The target is a transcriptional regulator from Betaproteobacteria.

Target sequence: MSQSSESVVTASTSTFEKTLLVVLGEASLEKPLLKLAKLMGALGYTVHDVRGGGSWGTRDALWEADRSIELKFICAPDVAHSMANAIIANYAEHFALSLYLSPVEVLRGHKF

Starting nanobody (VHH), numbered sequentially along the chain: QVQLQESGGGLVQAGGSLRLSCAASGSGFVPLNMGWYRQAPGKEREFVATISYSGSTNYADSVKGRFTISRDNAKNTVYLQMNSLKPEDTAVYYCAVETFNILTAEVEYPYWGQGTQVTVSS

Here is the predicted structure of the unmutated complex.
Amino acid sequence: MSQSSESVVTASTSTFEKTLLVVLGEASLEKPLLKLAKLMGALGYTVHDVRGGGSWGTRDALWEADRSIELKFICAPDVAHSMANAIIANYAEHFALSLYLSPVEVLRGHKF
Amino acid sequence: QVQLQESGGGLVQAGGSLRLSCAASGSGFVPLNMGWYRQAPGKEREFVATISYSGSTNYADSVKGRFTISRDNAKNTVYLQMNSLKPEDTAVYYCAVETFNILTAEVEYPYWGQGTQVTVSS
Repeated sequence: MSQSSESVVTASTSTFEKTLLVVLGEASLEKPLLKLAKLMGALGYTVHDVRGGGSWGTRDALWEADRSIELKFICAPDVAHSMANAIIANYAEHFALSLYLSPVEVLRGHKF
Repeated sequence: QVQLQESGGGLVQAGGSLRLSCAASGSGFVPLNMGWYRQAPGKEREFVATISYSGSTNYADSVKGRFTISRDNAKNTVYLQMNSLKPEDTAVYYCAVETFNILTAEVEYPYWGQGTQVTVSS
């Protein structure tokens, strides 16, 4: 007996293409970036406290006063790209951050 | 601070076209929604069109199919292409820009331009 759900897809793939945007940066960026992301159409997010090193705003990546964070957003490709462009254009010159985008397949497309 | 510079208004005959532009200048903000409103003499200001940062658009019913809003995010500029103009389109057109302050994380109330006159003659 099948569950009555919109997510049951039997004729083709049961996945949906979305884009993952990952932002690595100073902990001080959490509040403004989460609010910007929500305003630009992100439906959800994940935040992790992280430690790292190398070229990721090197003087600031693991600095003792400011913790580093990782923000993840999975959303429609156009939303993710718009968010990435806005973050680069307005924050990258003034704050230590790195971003990357990755295509992903999700199993419940309406949740992303 | 944010400053808005509108251009492209003028006098045109019915059936003609005009293209309005509005450039948002300044630093420290992300222009979220940008749009156009208009006010005819003796009437309240009314919505014309809006466009989001990602390009999603919304139009007043009275202009659908005739007007096209677009934006150039590299220049922080919004455009309104107005085709098949009618005398009832005569109004002062105002640019409105909703901003996100990158430092305070606050959405600021829409900034308004000074307005540009569009006059459509019969």

All structures and binding effects described here are computed with a model rather than measured.

## Variant 1: A105Y

The starting nanobody is the first working design. Its A105, in CDR3, rests against target P32 and forms a backbone hydrogen bond to target K35. In the A105Y variant, predicted recognition of the target is poorer than in the working design. The model cannot place the variant reliably, so its contacts are unknown. Tyrosine may fit badly this close to the target helix, and alanine is kept.

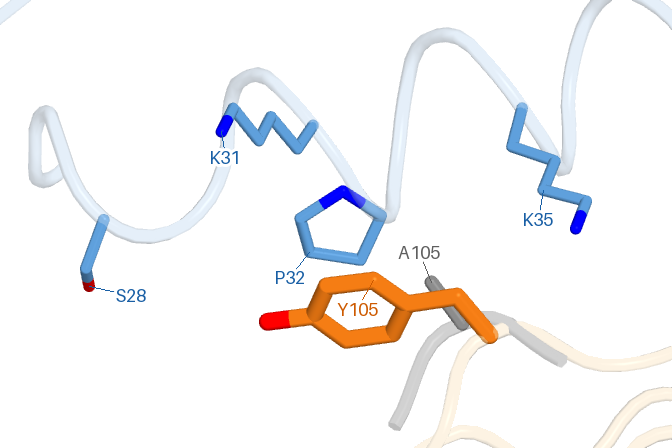
A105Y near target S28, K31, P32 and K35, with the old side chain in gray, the new one in orange and target residues in blue. These views use one predicted model apiece and draw its polar contacts as dashes; only those that persist from model to model count as bonds in the text.

## Variant 2: F29G+L32F

Both substitutions lie in CDR1, where F29 only grazes target N90 and L32 lies against target L39. The F29G+L32F variant shows greatly reduced predicted binding, and neither substitution is kept. No dependable binding geometry emerges. Glycine could loosen the loop and phenylalanine could crowd target L39, but the two effects cannot be separated.

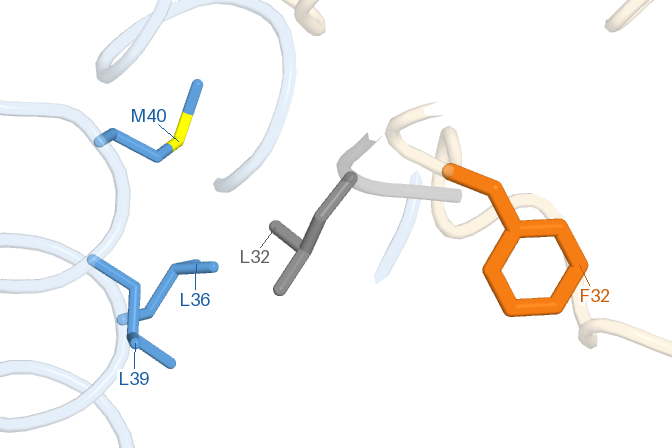
L32F near target L36, L39 and M40, with the variant overlaid on the earlier design's pose.

## Variant 3: F29L+L32F

L32F, at the contact with target L39, is now paired with leucine in place of F29, which skims target N90. Applied to the working design, F29L+L32F is predicted to disfavor binding strongly and is set aside. The pose is again uncertain. Leucine at 29 does not rescue the pair, which casts suspicion on the shared L32F, although both variants also remove the aromatic ring at 29.

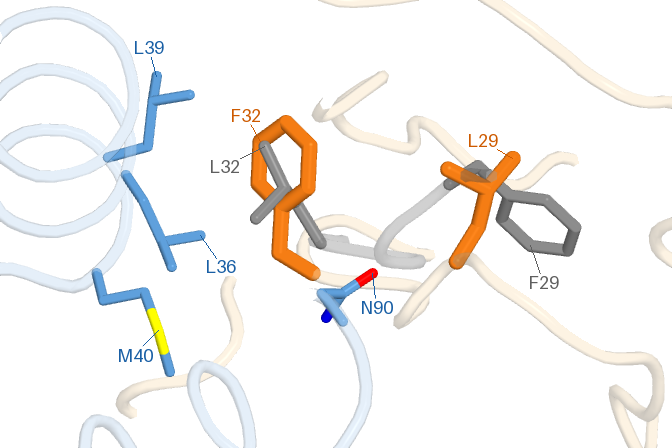
L32F and F29L with target L36, L39, M40 and N90.

## Variant 4: F29W

This substitution enlarges the CDR1 ring at 29, which has only marginal contact with target N90. With F29W, the nanobody is predicted to be a better binder, and it becomes the working design. Tryptophan still only brushes N90, and binder V30 loses its contact with target L36, so the contacts do not explain the gain. The larger ring may instead support the shape of CDR1.

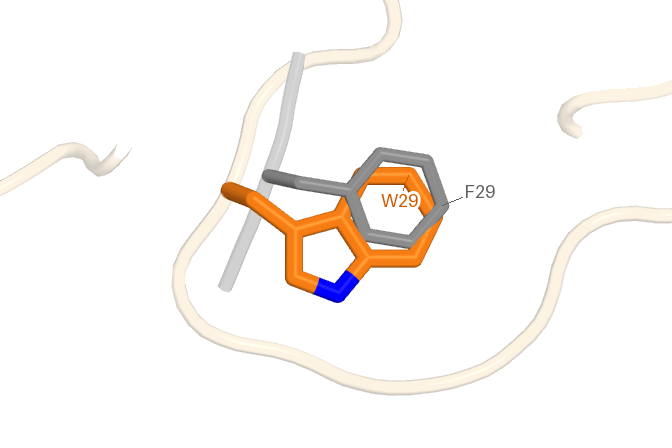
F29W, with no target residue close enough to be drawn.

## Variant 5: I102F+L103F

In CDR3, I102 contacts target N90 and Y91 and makes a backbone hydrogen bond to Y91, while L103 touches target F95. Modeling suggests that, upon I102F+L103F, the binder gains affinity for the target, and both substitutions are carried forward.

The pose shifts. F102 keeps the isoleucine's interactions and adds target L36 and A86, while F103 trades F95 for target Y91 and H94. Binder G28 gains a backbone hydrogen bond to N90, and binder V30 moves from N90 to target L36 and M40. Binder Y53 loses target S82 and A86. The broad rings probably cover this largely nonpolar surface more fully than the aliphatic side chains do, though neither can be credited alone.

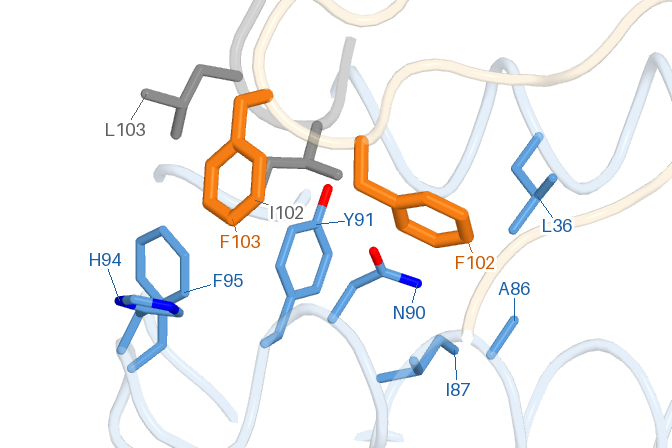
I102F and L103F with target L36, A86, I87, N90, Y91, H94 and F95.

## Variant 6: S52T+S54T

In CDR2, S52 has no persistent target contact and S54 lightly touches target G41. In the S52T+S54T variant, predicted recognition is improved over the working design, and the pair is adopted. T52 still makes no steady contact, while T54 grazes target L39, M40 and G41. Elsewhere, binder F102 gains target I87 and binder V107 loses target L39. The β-branched threonines may steady CDR2 and adjust how the nanobody sits, but their separate contributions are unknown.

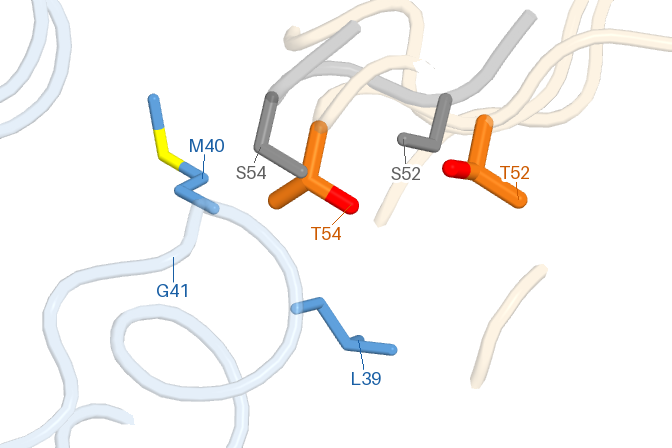
S54T and S52T with target L39, M40 and G41.

## Variant 7: T54Y

Binder T54 skims target L39, M40 and G41, where a helix gives way to a loop. The T54Y variant shows reduced predicted binding, so threonine stays. Tyrosine settles against G41, binder Y53 gains a hydrogen bond to target S82, and binder V107 regains L39, but binder F102 loses target I87. The new contacts may come at the cost of a poorer fit around F102.

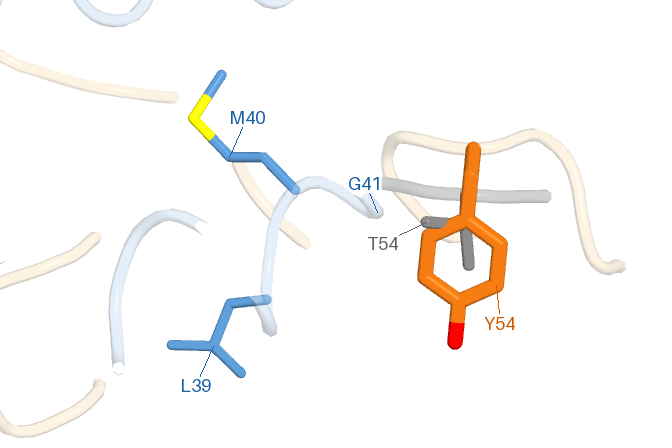
T54Y beside target L39, M40 and G41.

## Variant 8: P31S

Binder P31 sits in CDR1 between the contact residues V30 and L32 and has no lasting target contact of its own. Applied to the working design, P31S is predicted to disfavor binding strongly, and proline is retained. Serine makes no steady contact either, yet binder V30, F102 and F103 lose target M40, I87 and Y91, respectively. Binder Y53 and V107 pick up target S82 and L39. Proline restricts the backbone, and here it probably holds CDR1 in a shape that supports the wider interface.

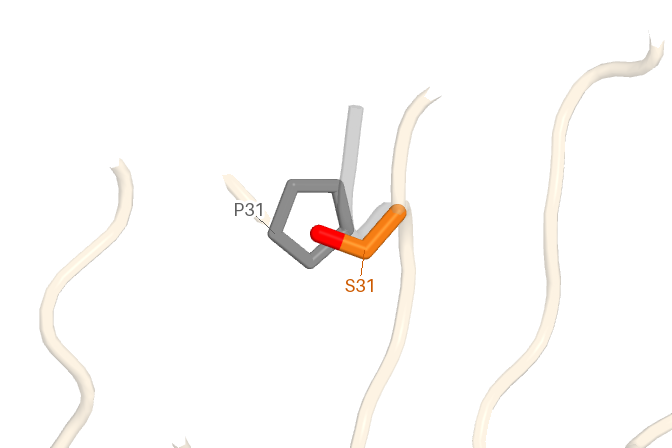
P31S, with no target residue within drawing range.

## Variant 9: N33G+E98M

Neither N33 in CDR1 nor E98 in CDR3 contacts the target consistently. With N33G+E98M, the nanobody is likely a poorer binder than the working design, which is unchanged. The new residues also stay clear of the target, so the contacts offer no explanation. Removing two polar side chains may disturb interactions within the nanobody.

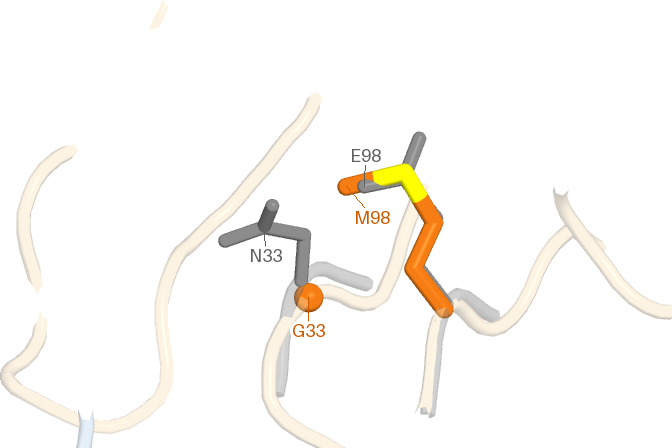
N33G and E98M, with no target residue near enough to be shown.

## Variant 10: P31S+E98M

This variant replaces the CDR1 proline and the CDR3 glutamate, neither of which has a steady target contact. Modeling suggests that, upon P31S+E98M, the binder loses much of its affinity, and the pair is dropped. The model finds no trustworthy pose. P31S alone already causes a large predicted loss, so the result shows only that E98M does not compensate.

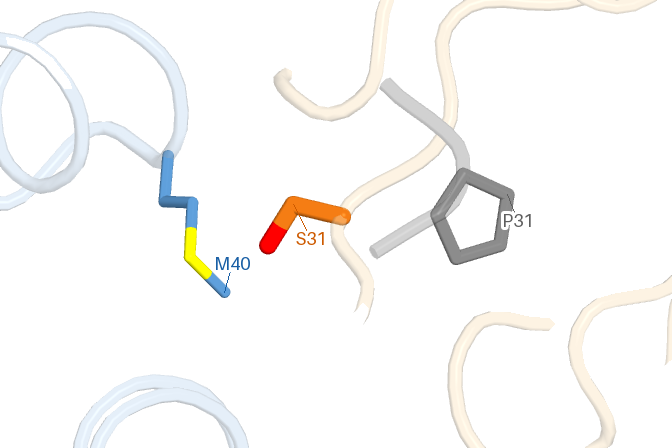
P31S near target M40, with the variant superimposed on the earlier design's pose.

## Variant 11: Y53L+F100Y

Y53 in CDR2 lies against target M40, and F100 in CDR3 spans target P32, K35, L36 and L39 along one helix. In the Y53L+F100Y variant, predicted recognition is far poorer than in the working design, and neither substitution is kept. Its placement is too uncertain to assign contacts. Leucine removes a ring from beside M40, while tyrosine brings a hydroxyl to a mostly nonpolar site, and either could be responsible.

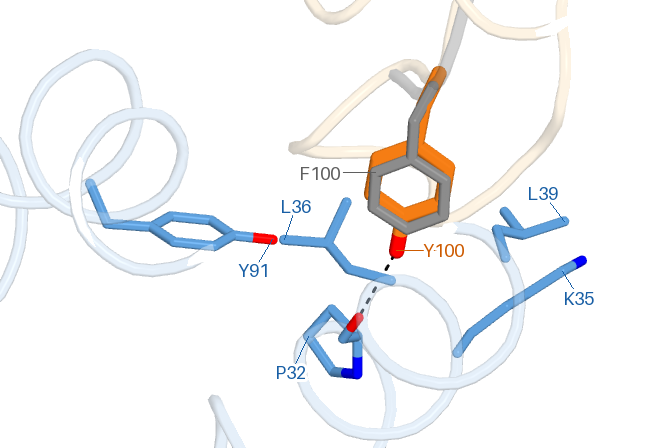
F100Y with target P32, K35, L36, L39 and Y91.

## Variant 12: E98M

Here the CDR3 glutamate, which makes no steady target contact, is replaced on its own. The E98M variant shows greatly reduced predicted binding and is not carried forward. No reliable pose is obtained. E98 may help organize the binding loops, which would fit the losses in all variants containing E98M. The contacts do not explain why the loss is smaller alongside N33G.

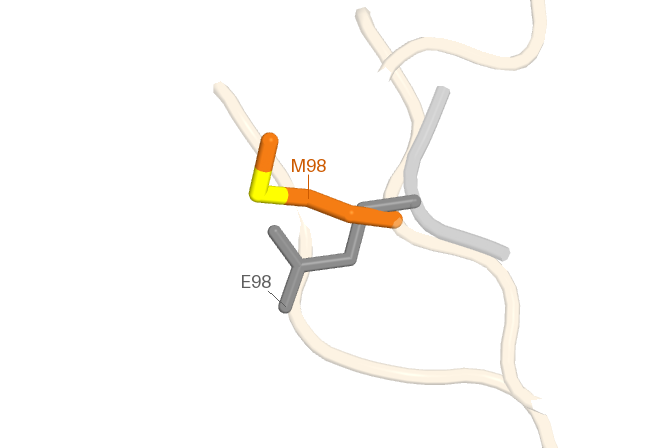
E98M, with no target residue close enough to appear.

## Variant 13: F102I+F103L

These substitutions restore the starting CDR3 residues. F102 currently contacts target L36, A86, I87, N90 and Y91, with a backbone hydrogen bond to Y91, and F103 contacts target Y91 and H94. Applied to the working design, F102I+F103L is predicted to disfavor binding strongly, so both phenylalanines stay. The model can no longer position the nanobody with confidence. Together with variant 5, this supports the value of the aromatic pair, without showing which ring matters more.

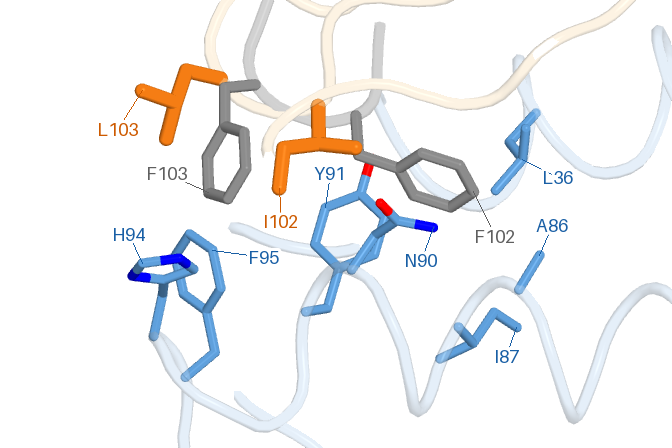
F102I and F103L with target L36, A86, I87, N90, Y91, H94 and F95.

## Variant 14: Y53E+F100Y

Glutamate replaces binder Y53 at target M40, and tyrosine replaces binder F100 at target P32, K35, L36 and L39. With Y53E+F100Y, the nanobody is likely a much poorer binder, and the working design stands. The binding geometry is unresolved. Both substitutions add polarity at hydrophobic contacts. F100Y is shared with variant 11, but position 53 changes in both, so its own effect is unknown.

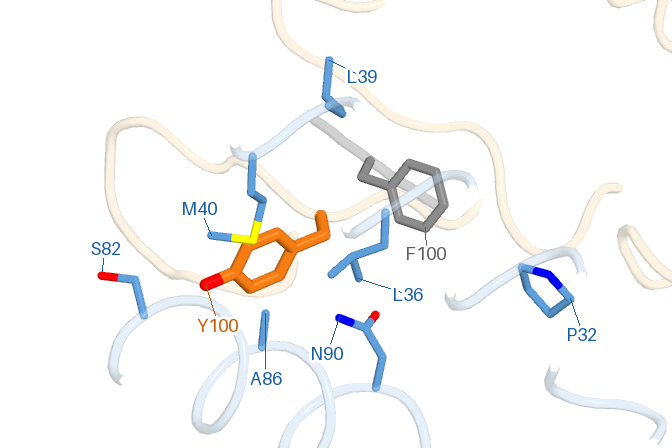
F100Y with target P32, L36, L39, M40, S82, A86 and N90.

## Variant 15: T54I+A105M

Binder T54 lightly contacts target L39, M40 and G41, while binder A105 touches target P32 and hydrogen-bonds to target K35 through the backbone. Modeling suggests that, upon T54I+A105M, the binder loses much of its affinity, and both are discarded. I54 grazes the same residues as threonine, and M105 keeps the alanine's interactions while reaching target K31. These contacts do not account for the loss. The missing hydroxyl at 54 or the added bulk at 105 could contribute.

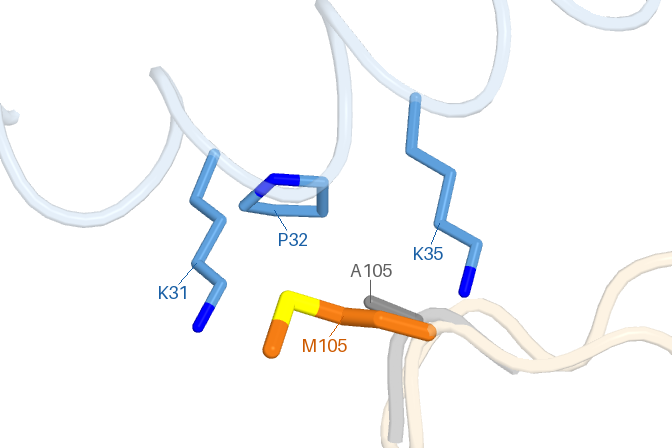
A105M beside target K31, P32 and K35.

## Variant 16: A105L

Leucine alone replaces the CDR3 alanine that meets target P32 and K35. In the A105L variant, predicted recognition is far poorer than in the working design, and alanine remains.

L105 keeps P32 and the backbone hydrogen bond to K35, and adds target K31. However, binder F100 loses P32, binder F102 loses target I87, and the salt bridge from binder E106 to K35 breaks. Binder Y53 gains a hydrogen bond to target S82 and binder V107 regains target L39. A larger side chain at 105 probably displaces neighboring CDR3 residues, which would also fit the tyrosine and methionine results.

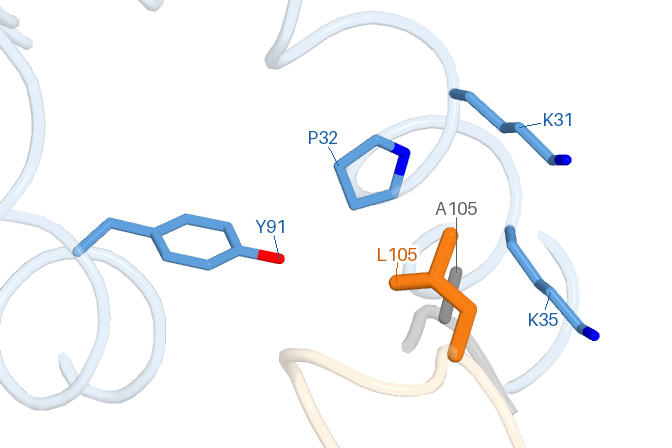
A105L with target K31, P32, K35 and Y91.

## Variant 17: F100V

Binder F100 covers target P32, K35, L36 and L39. The F100V variant shows greatly reduced predicted binding, so phenylalanine is kept. The model gives no dependable pose. Valine is hydrophobic but probably too short to span this helix face. Since the variants carrying tyrosine also fare poorly, the site may need both the reach of a ring and a nonpolar tip.

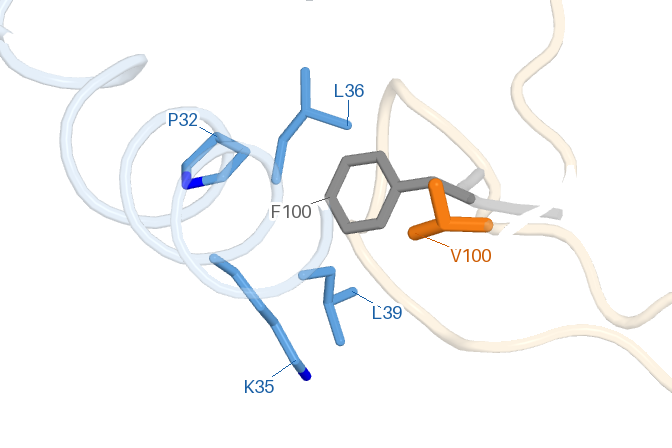
F100V with target P32, K35, L36 and L39.

## Variant 18: Y53E

Binder Y53, the CDR2 residue against target M40, is replaced on its own. Applied to the working design, Y53E is predicted to disfavor binding strongly and is not adopted. The pose is again unreliable. A carboxylate is probably a poor substitute for an aromatic ring against methionine. This substitution could by itself account for the large loss in variant 14.

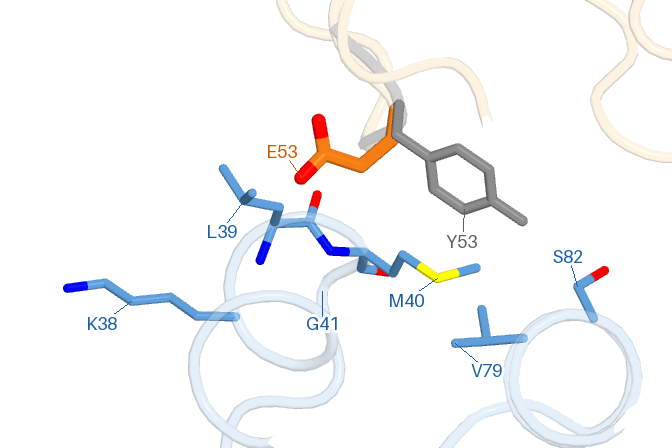
Y53E near target K38, L39, M40, G41, V79 and S82, with the variant overlaid on the earlier design's pose.

## Final design and target preferences

The best design overall is variant 6, which carries F29W+S52T+S54T+I102F+L103F. It is predicted to bind far better than the starting nanobody, and its interface is modeled with confidence.

Final sequence: QVQLQESGGGLVQAGGSLRLSCAASGSGWVPLNMGWYRQAPGKEREFVATITYTGSTNYADSVKGRFTISRDNAKNTVYLQMNSLKPEDTAVYYCAVETFNFFTAEVEYPYWGQGTQVTVSS

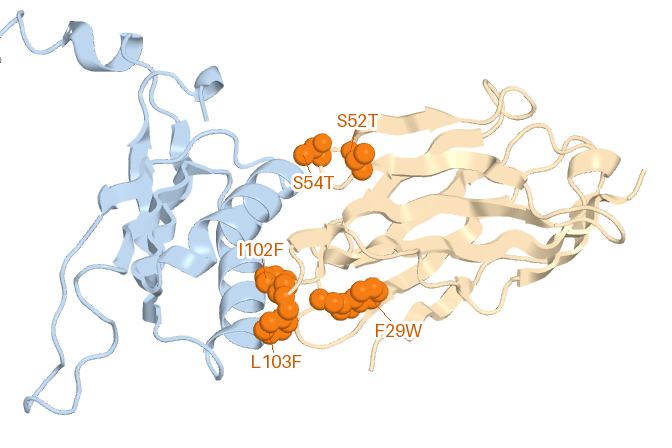
The final complex, with the target in pale blue, the binder in pale orange and side chains that differ from the start as orange spheres.

The predictions favor hydrophobic coverage of two helical stretches of the target, P32 to M40 and A86 to Y91, led by three CDR3 phenylalanines. Binder F100 spans the first, F102 bridges the two, and F103 extends to target Y91 and the loop residue H94. Binder V30, L32 and Y53 complete the cover over target L36, L39 and M40. The polar anchors are backbone hydrogen bonds from binder G28, F102 and A105 to target N90, Y91 and K35, respectively, and the salt bridge from binder E106 to K35.

Around this core, the predictions favor a small alanine at binder position 105, tryptophan at 29 and the threonine pair at 52 and 54. They also favor keeping binder P31 and E98, although neither steadily touches the target. They disfavor smaller aliphatic residues at 100 or at the 102–103 pair, glutamate at 53, tyrosine at 54 and added bulk at 105. L32F and F100Y are doubtful choices, though neither is tested alone. Extra contacts at the rim bring no predicted benefit when they come at the expense of the central aromatic contacts.